A histidine on a loop between helices, with two arginines close behind it, marks this site on the CRISPR-associated protein Cse2 from Marichromatium. The design placed against it is an 85-residue minibinder. Nothing is measured in a laboratory: structures and outcomes alike are computed.

The target sequence is: MAKDTQSQDDDQMQEFRDLHARHAALPNGLQAELRRVDHPDTLRDCAGLYRLFPGVRPTDQQLRQAFLLPWCKEVESAQPLAQRCAEHIHERRIIQMARDTAPQDLIAFRRLLIHLHSQAPVGWLEVARLAQFWSDRCKRRFVEDFYLNLYSLDQGDAA

The starting binder sequence is: NRLHRRRRRRTIRVLRQLLRRIRRLQRGGNDPDDQEILEELIIAFMLHFEDLRLLIIEGGDNDDDDAEEIEEFRRAYLRFRRQHQ

That histidine is the target's His90, met by Asp51, Leu54, Leu55 and Glu58 of the binder's second helix. The same helix crosses target His115 and reaches Arg35 and Arg36, while the first helix contacts target Glu87, His88 and Asp157. Each mutant alters the binder and is compared with the running best, initially the starting design.

With Arg2Asn, Leu3Asn and Arg6Val, predicted affinity diminishes versus the running best. All three first-helix residues originally contact target Asp157, Arg6 through a salt bridge that valine cannot form. Losing that charge pair may matter, but the mutant's placement is uncertain and the mutations cannot be separated.

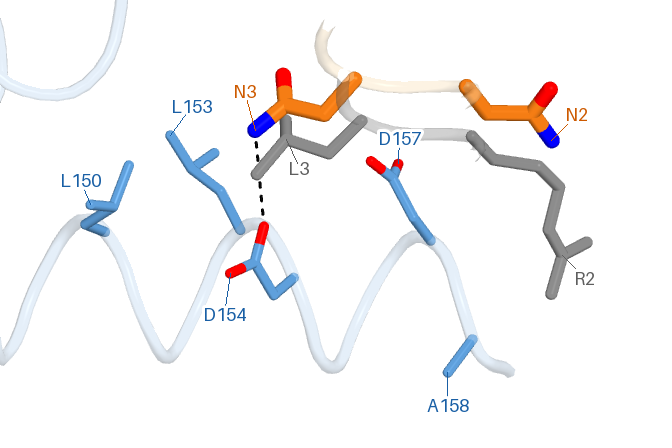
Leu3Asn and Arg2Asn near target Leu150, Leu153 and Asp157, with old side chains gray, new ones orange and target residues blue. In every panel, a dashed line is a polar contact in that particular model; the text follows the consensus of the predictions, so the two can differ.

Versus the running best, the Ala44Met mutant is predicted to be the stronger binder. Alanine on the second helix only grazes target Ser118, whereas methionine lies against target His117. The longer, flexible side chain plausibly fills unused space, outweighing lost packing between binder His48 and target Gln119. Met44 is carried forward.

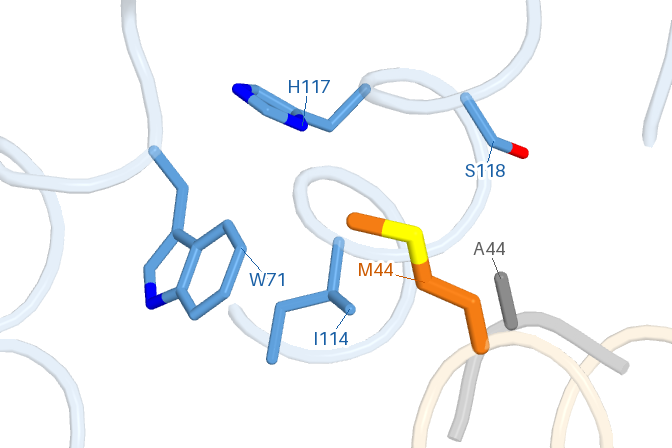
Ala44Met beside target Trp71, Ile114, His117 and Ser118.

The Glu39Tyr substitution enhances predicted affinity for the target and is kept. Despite its complementary charge, this second-helix glutamate scarcely reaches target Arg36. Tyrosine rests against that arginine, perhaps because an aromatic ring offers a broad surface suited to a flat, positively charged group.

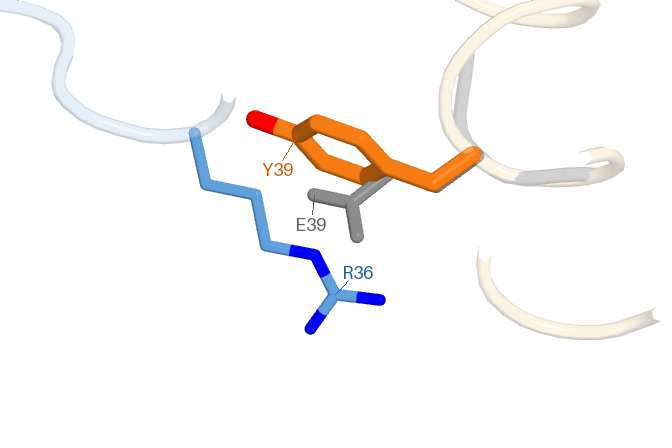
Glu39Tyr beside target Arg36.

For Ile42Val, modelled binding holds about level. Neither side chain keeps a steady contact with the target from this second-helix position, so removing a methyl group presumably changes little. The running best retains Ile42.

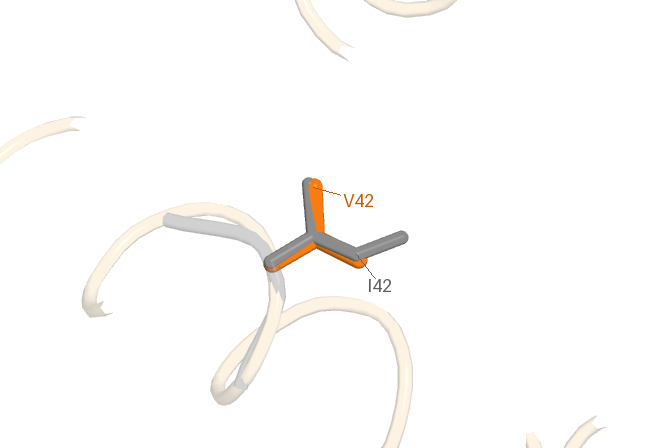
Ile42Val, with no target residue near enough to be drawn.

With His48Asn, computed affinity falls below that of the running best. The histidine, on the second helix, both packs against and hydrogen-bonds to target His115. Asparagine preserves these interactions and adds hydrogen bonds to target Ser118 and Gln119, and further contacts appear elsewhere. The contacts therefore do not explain the decline.

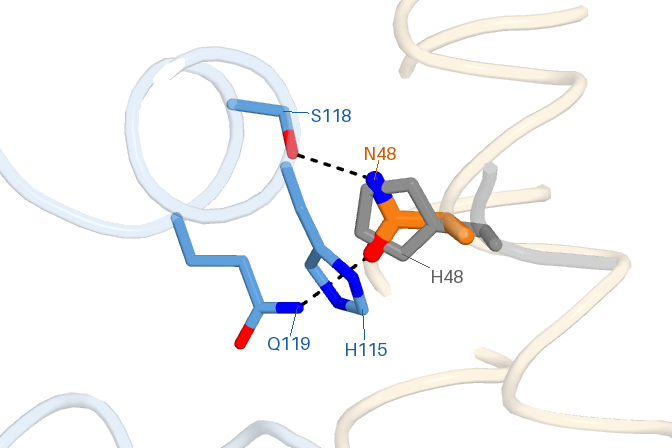
His48Asn among target His115, Ser118 and Gln119.

Against the running best, Glu40Lys is expected to be a much weaker binder. Binder Glu40 lies against target Arg35 and Trp71 and forms a salt bridge with the arginine. The mutant has no reliable modelled position, but reversing the charge probably turns that attraction into repulsion.

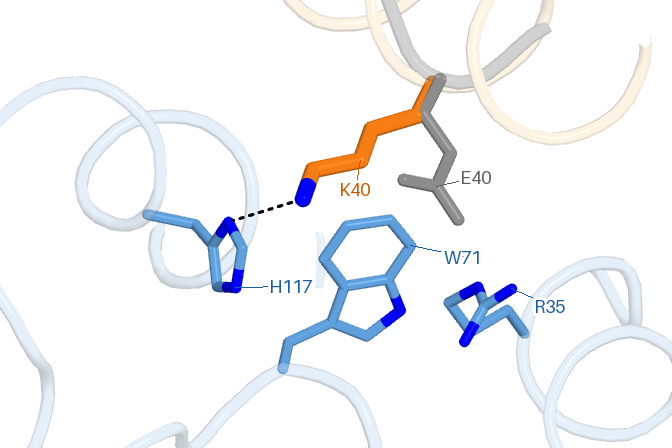
Glu40Lys near target Arg35, Trp71 and His117.

Together, Arg7Tyr, Arg10His and Leu55Ser greatly reduce predicted affinity for the target. Binder Arg7 and Arg10 donate hydrogen bonds to the target backbone at Ala86 and Glu87, respectively, while Leu55 leans on target His90. Both helices could lose support, although the mutant cannot be placed with confidence and no single mutation can be blamed.

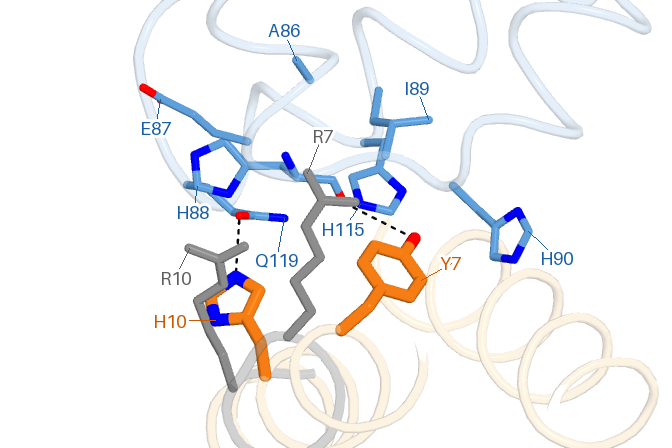
Arg7Tyr and Arg10His beside the target segment from Ala86 to His90.

For Leu47Trp, modelled binding worsens sharply. The second-helix leucine nestles among target Arg111, Ile114 and His115, with its backbone hydrogen-bonded to target Arg93. No dependable arrangement emerges for the mutant, and a reasonable inference is that the indole ring is too bulky for this space.

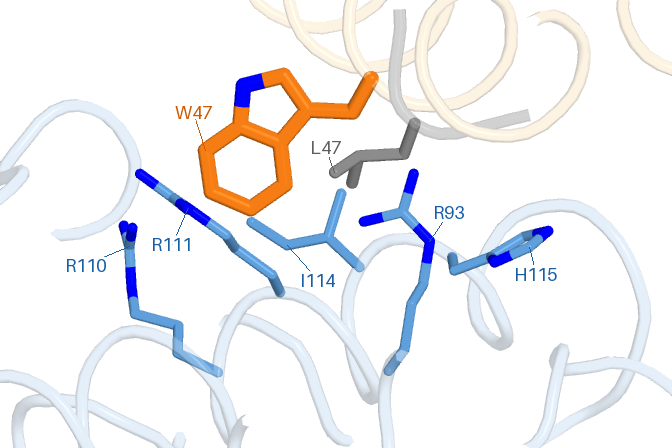
Leu47Trp among target Arg93, Arg111, Ile114 and His115.

With His48Arg, predicted affinity drops far below that of the running best. The compact ring that engages target His115 gives way to a long, positively charged side chain. Its size or charge may be unsuitable here, though the mutant's own contacts remain uncertain.

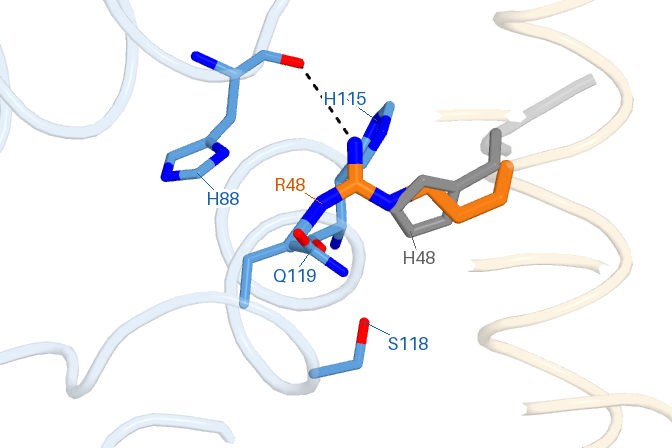
His48Arg near target His88, His115, Ser118 and Gln119.

Compared with the running best, Asp51Asn is computed to be the stronger binder, and Asn51 is carried forward. The aspartate's salt bridge to target Arg93 becomes a hydrogen bond, and packing on target Ile89 is lost. Asparagine keeps the contacts with target His115 and the His90 backbone, and adds a hydrogen bond to the His88 backbone. An amide can donate as well as accept hydrogen bonds, which may suit this stretch of backbone better than a carboxylate does.

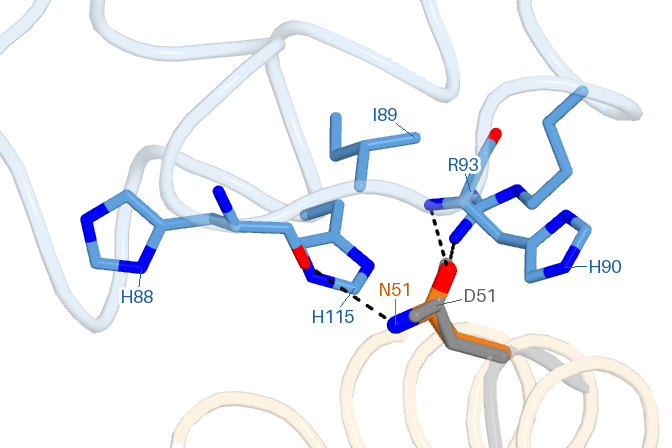
Asp51Asn among target His88, Ile89, His90, Arg93 and His115.

The combination of Tyr39Gln, Leu54Ile and Leu55Gln greatly reduces expected affinity for the target. It removes the ring lying on target Arg36, reshapes the side chain against target His90, Arg92 and Arg93, and makes another partner of His90 polar. Poorer packing is a plausible cause, but the complex is not confidently modelled and the individual effects are unknown.

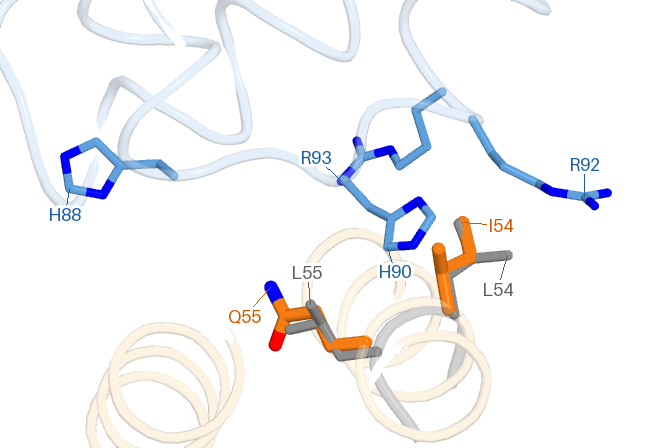
Leu54Ile and Leu55Gln near target His90, Arg92 and Arg93, with the mutant laid onto the earlier design's pose.

For Asn51Gln, predicted binding worsens severely. Binder Asn51 links the target backbone at His88 and His90 with target Arg93. Glutamine offers the same amide on a chain one methylene longer, which probably puts it out of register with those partners, although there is no trustworthy structure to confirm this.

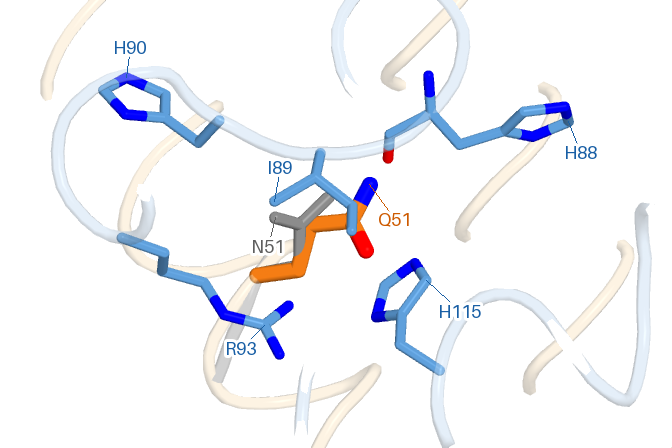
Asn51Gln superimposed on the earlier design's pose, near target His88, His90, Arg93 and His115.

With Arg2Lys, Arg6Thr and Leu54Met, modelled affinity diminishes versus the running best. Lys2 still touches target Asp157, but Thr6 gives up the salt bridge to it. Met54 stays against target His90 and Arg93 while losing Arg92. Elsewhere, binder His48 gains a hydrogen bond to target Gln119, and the Leu47 backbone loses one to target Arg93. Losses on either helix could account for the decline.

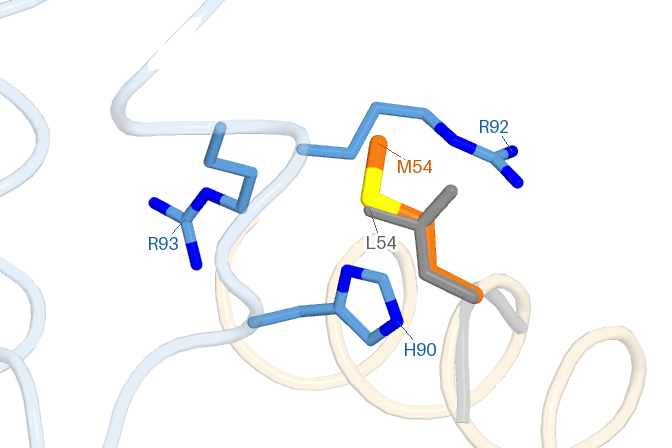
Leu54Met beside target His90, Arg92 and Arg93.

Versus the running best, Leu54Ser is predicted to be by far the weaker binder. Serine still touches target His90 and hydrogen-bonds to Arg92, but lacks leucine's packing against Arg92 and Arg93. Binder Asn51 also loses its hydrogen bond to target Arg93, and binder Glu36 its packing on target Arg36. Leucine's nonpolar bulk appears to be worth more here than a new polar contact.

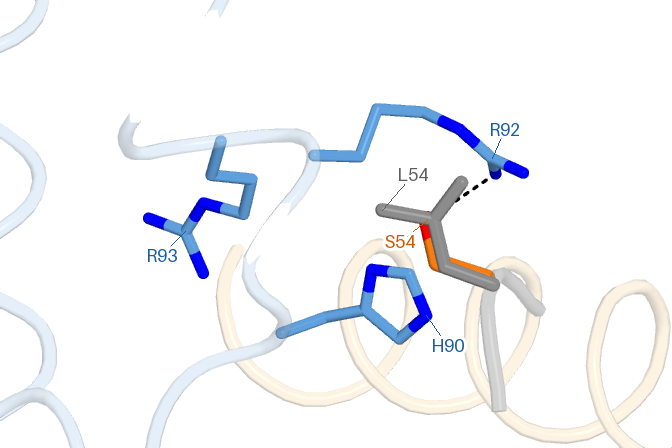
Leu54Ser beside target His90, Arg92 and Arg93.

Jointly, Arg7Ile, Glu36Asn and Glu58Asp enhance computed affinity for the target, and all three are kept. Ile7 trades a hydrogen bond to the target's Ile89 backbone for packing against Glu87 and His88. Asn36 remains on target Ala32 and replaces a salt bridge to target Arg36 with a hydrogen bond. Asp58 keeps the hydrogen bond to target His90, packs against it, and no longer holds a negative charge close to target Glu91. Added packing and reduced repulsion may both help, despite backbone hydrogen bonds lost at binder Leu3 and Leu47, but neither effect is isolated.

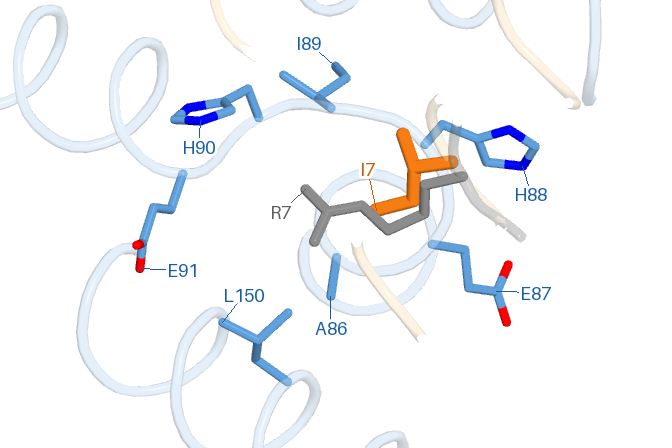
Arg7Ile near target Glu87, His88 and Ile89.

For His48Leu, expected binding worsens greatly. In the running best, the histidine hydrogen-bonds to target His115 and Gln119, which a leucine side chain cannot do, and the mutant finds no convincing placement. Taken with the asparagine and arginine mutants, this suggests that the position needs both histidine's ring shape and its polarity.

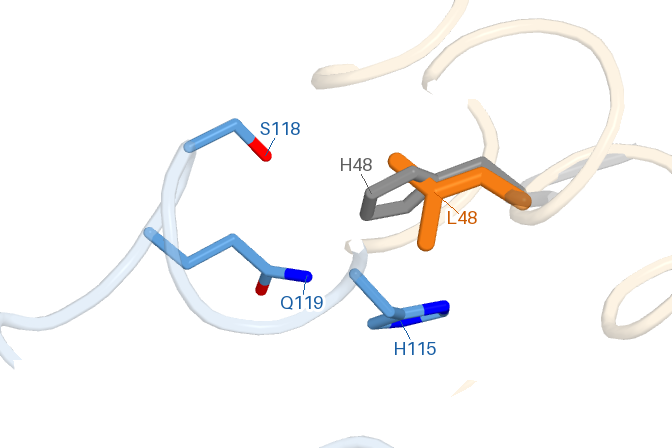
His48Leu overlaid on the earlier design's pose, beside target His115, Ser118 and Gln119.

With Asn1Ser, Ile43Gln and Leu47Ala, predicted affinity is roughly retained from the running best. Binder position 1 makes no stable target contact in either form. Gln43 only brushes target Arg111 and Ile114, where isoleucine packs on the latter. Ala47 exchanges packing on those two for contact with target His115 and a backbone hydrogen bond to Arg93. Binder Met44 leaves target Trp71 and gains Ile114 and Ser118, which may compensate. These mutations are not carried forward.

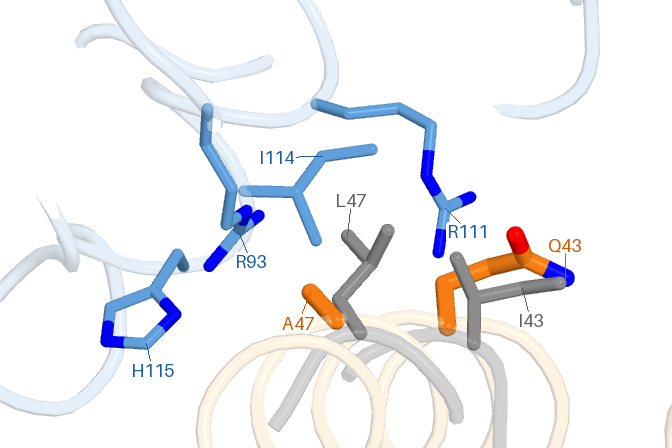
Leu47Ala and Ile43Gln among target Arg93, Arg111, Ile114 and His115.

The best design overall combines Arg7Ile, Glu36Asn, Glu39Tyr, Ala44Met, Asp51Asn and Glu58Asp. It has a confidently modelled interface and is predicted to bind far better than the starting design.

Its sequence is: NRLHRRIRRRTIRVLRQLLRRIRRLQRGGNDPDDQNILYELIIMFMLHFENLRLLIIDGGDNDDDDAEEIEEFRRAYLRFRRQHQ

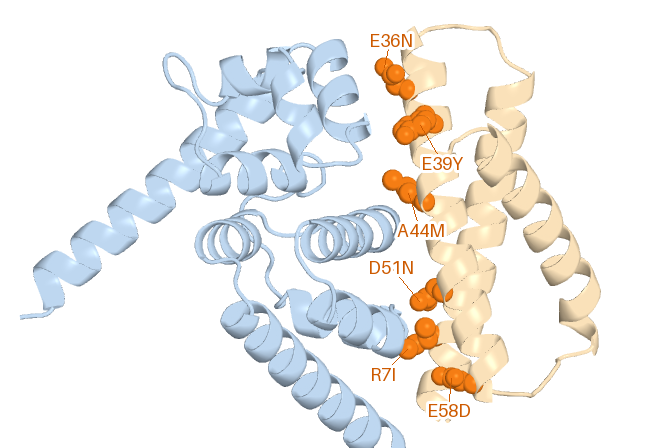
The whole final complex, with the target pale blue, the binder pale orange and side chains that differ from the start as orange spheres.

The predictions favor an interface carried chiefly by the binder's second helix. Around target His90, Arg92 and Arg93, they prefer the short amide of Asn51 and the nonpolar bulk of Leu54. Further along, they favor binder His48 against target His115, a long hydrophobic Met44 against target His117, an acidic Glu40 at target Arg35 and an aromatic Tyr39 on target Arg36. Support for binder Ile7, Asn36, Leu55 and Asp58, and for the salt bridge from Arg6 to target Asp157, comes only from grouped mutations.

The changes to avoid in the binder, on these predictions, are a positive charge at position 40, a longer amide at 51, a small polar residue at 54, and asparagine, arginine or leucine at 48. Position 47 tolerates alanine, at least alongside other mutations, but fares badly with tryptophan. Extra hydrogen bonds alone do not ensure better predicted binding, and the favored side chains appear to be those that match the site in size as well as chemistry.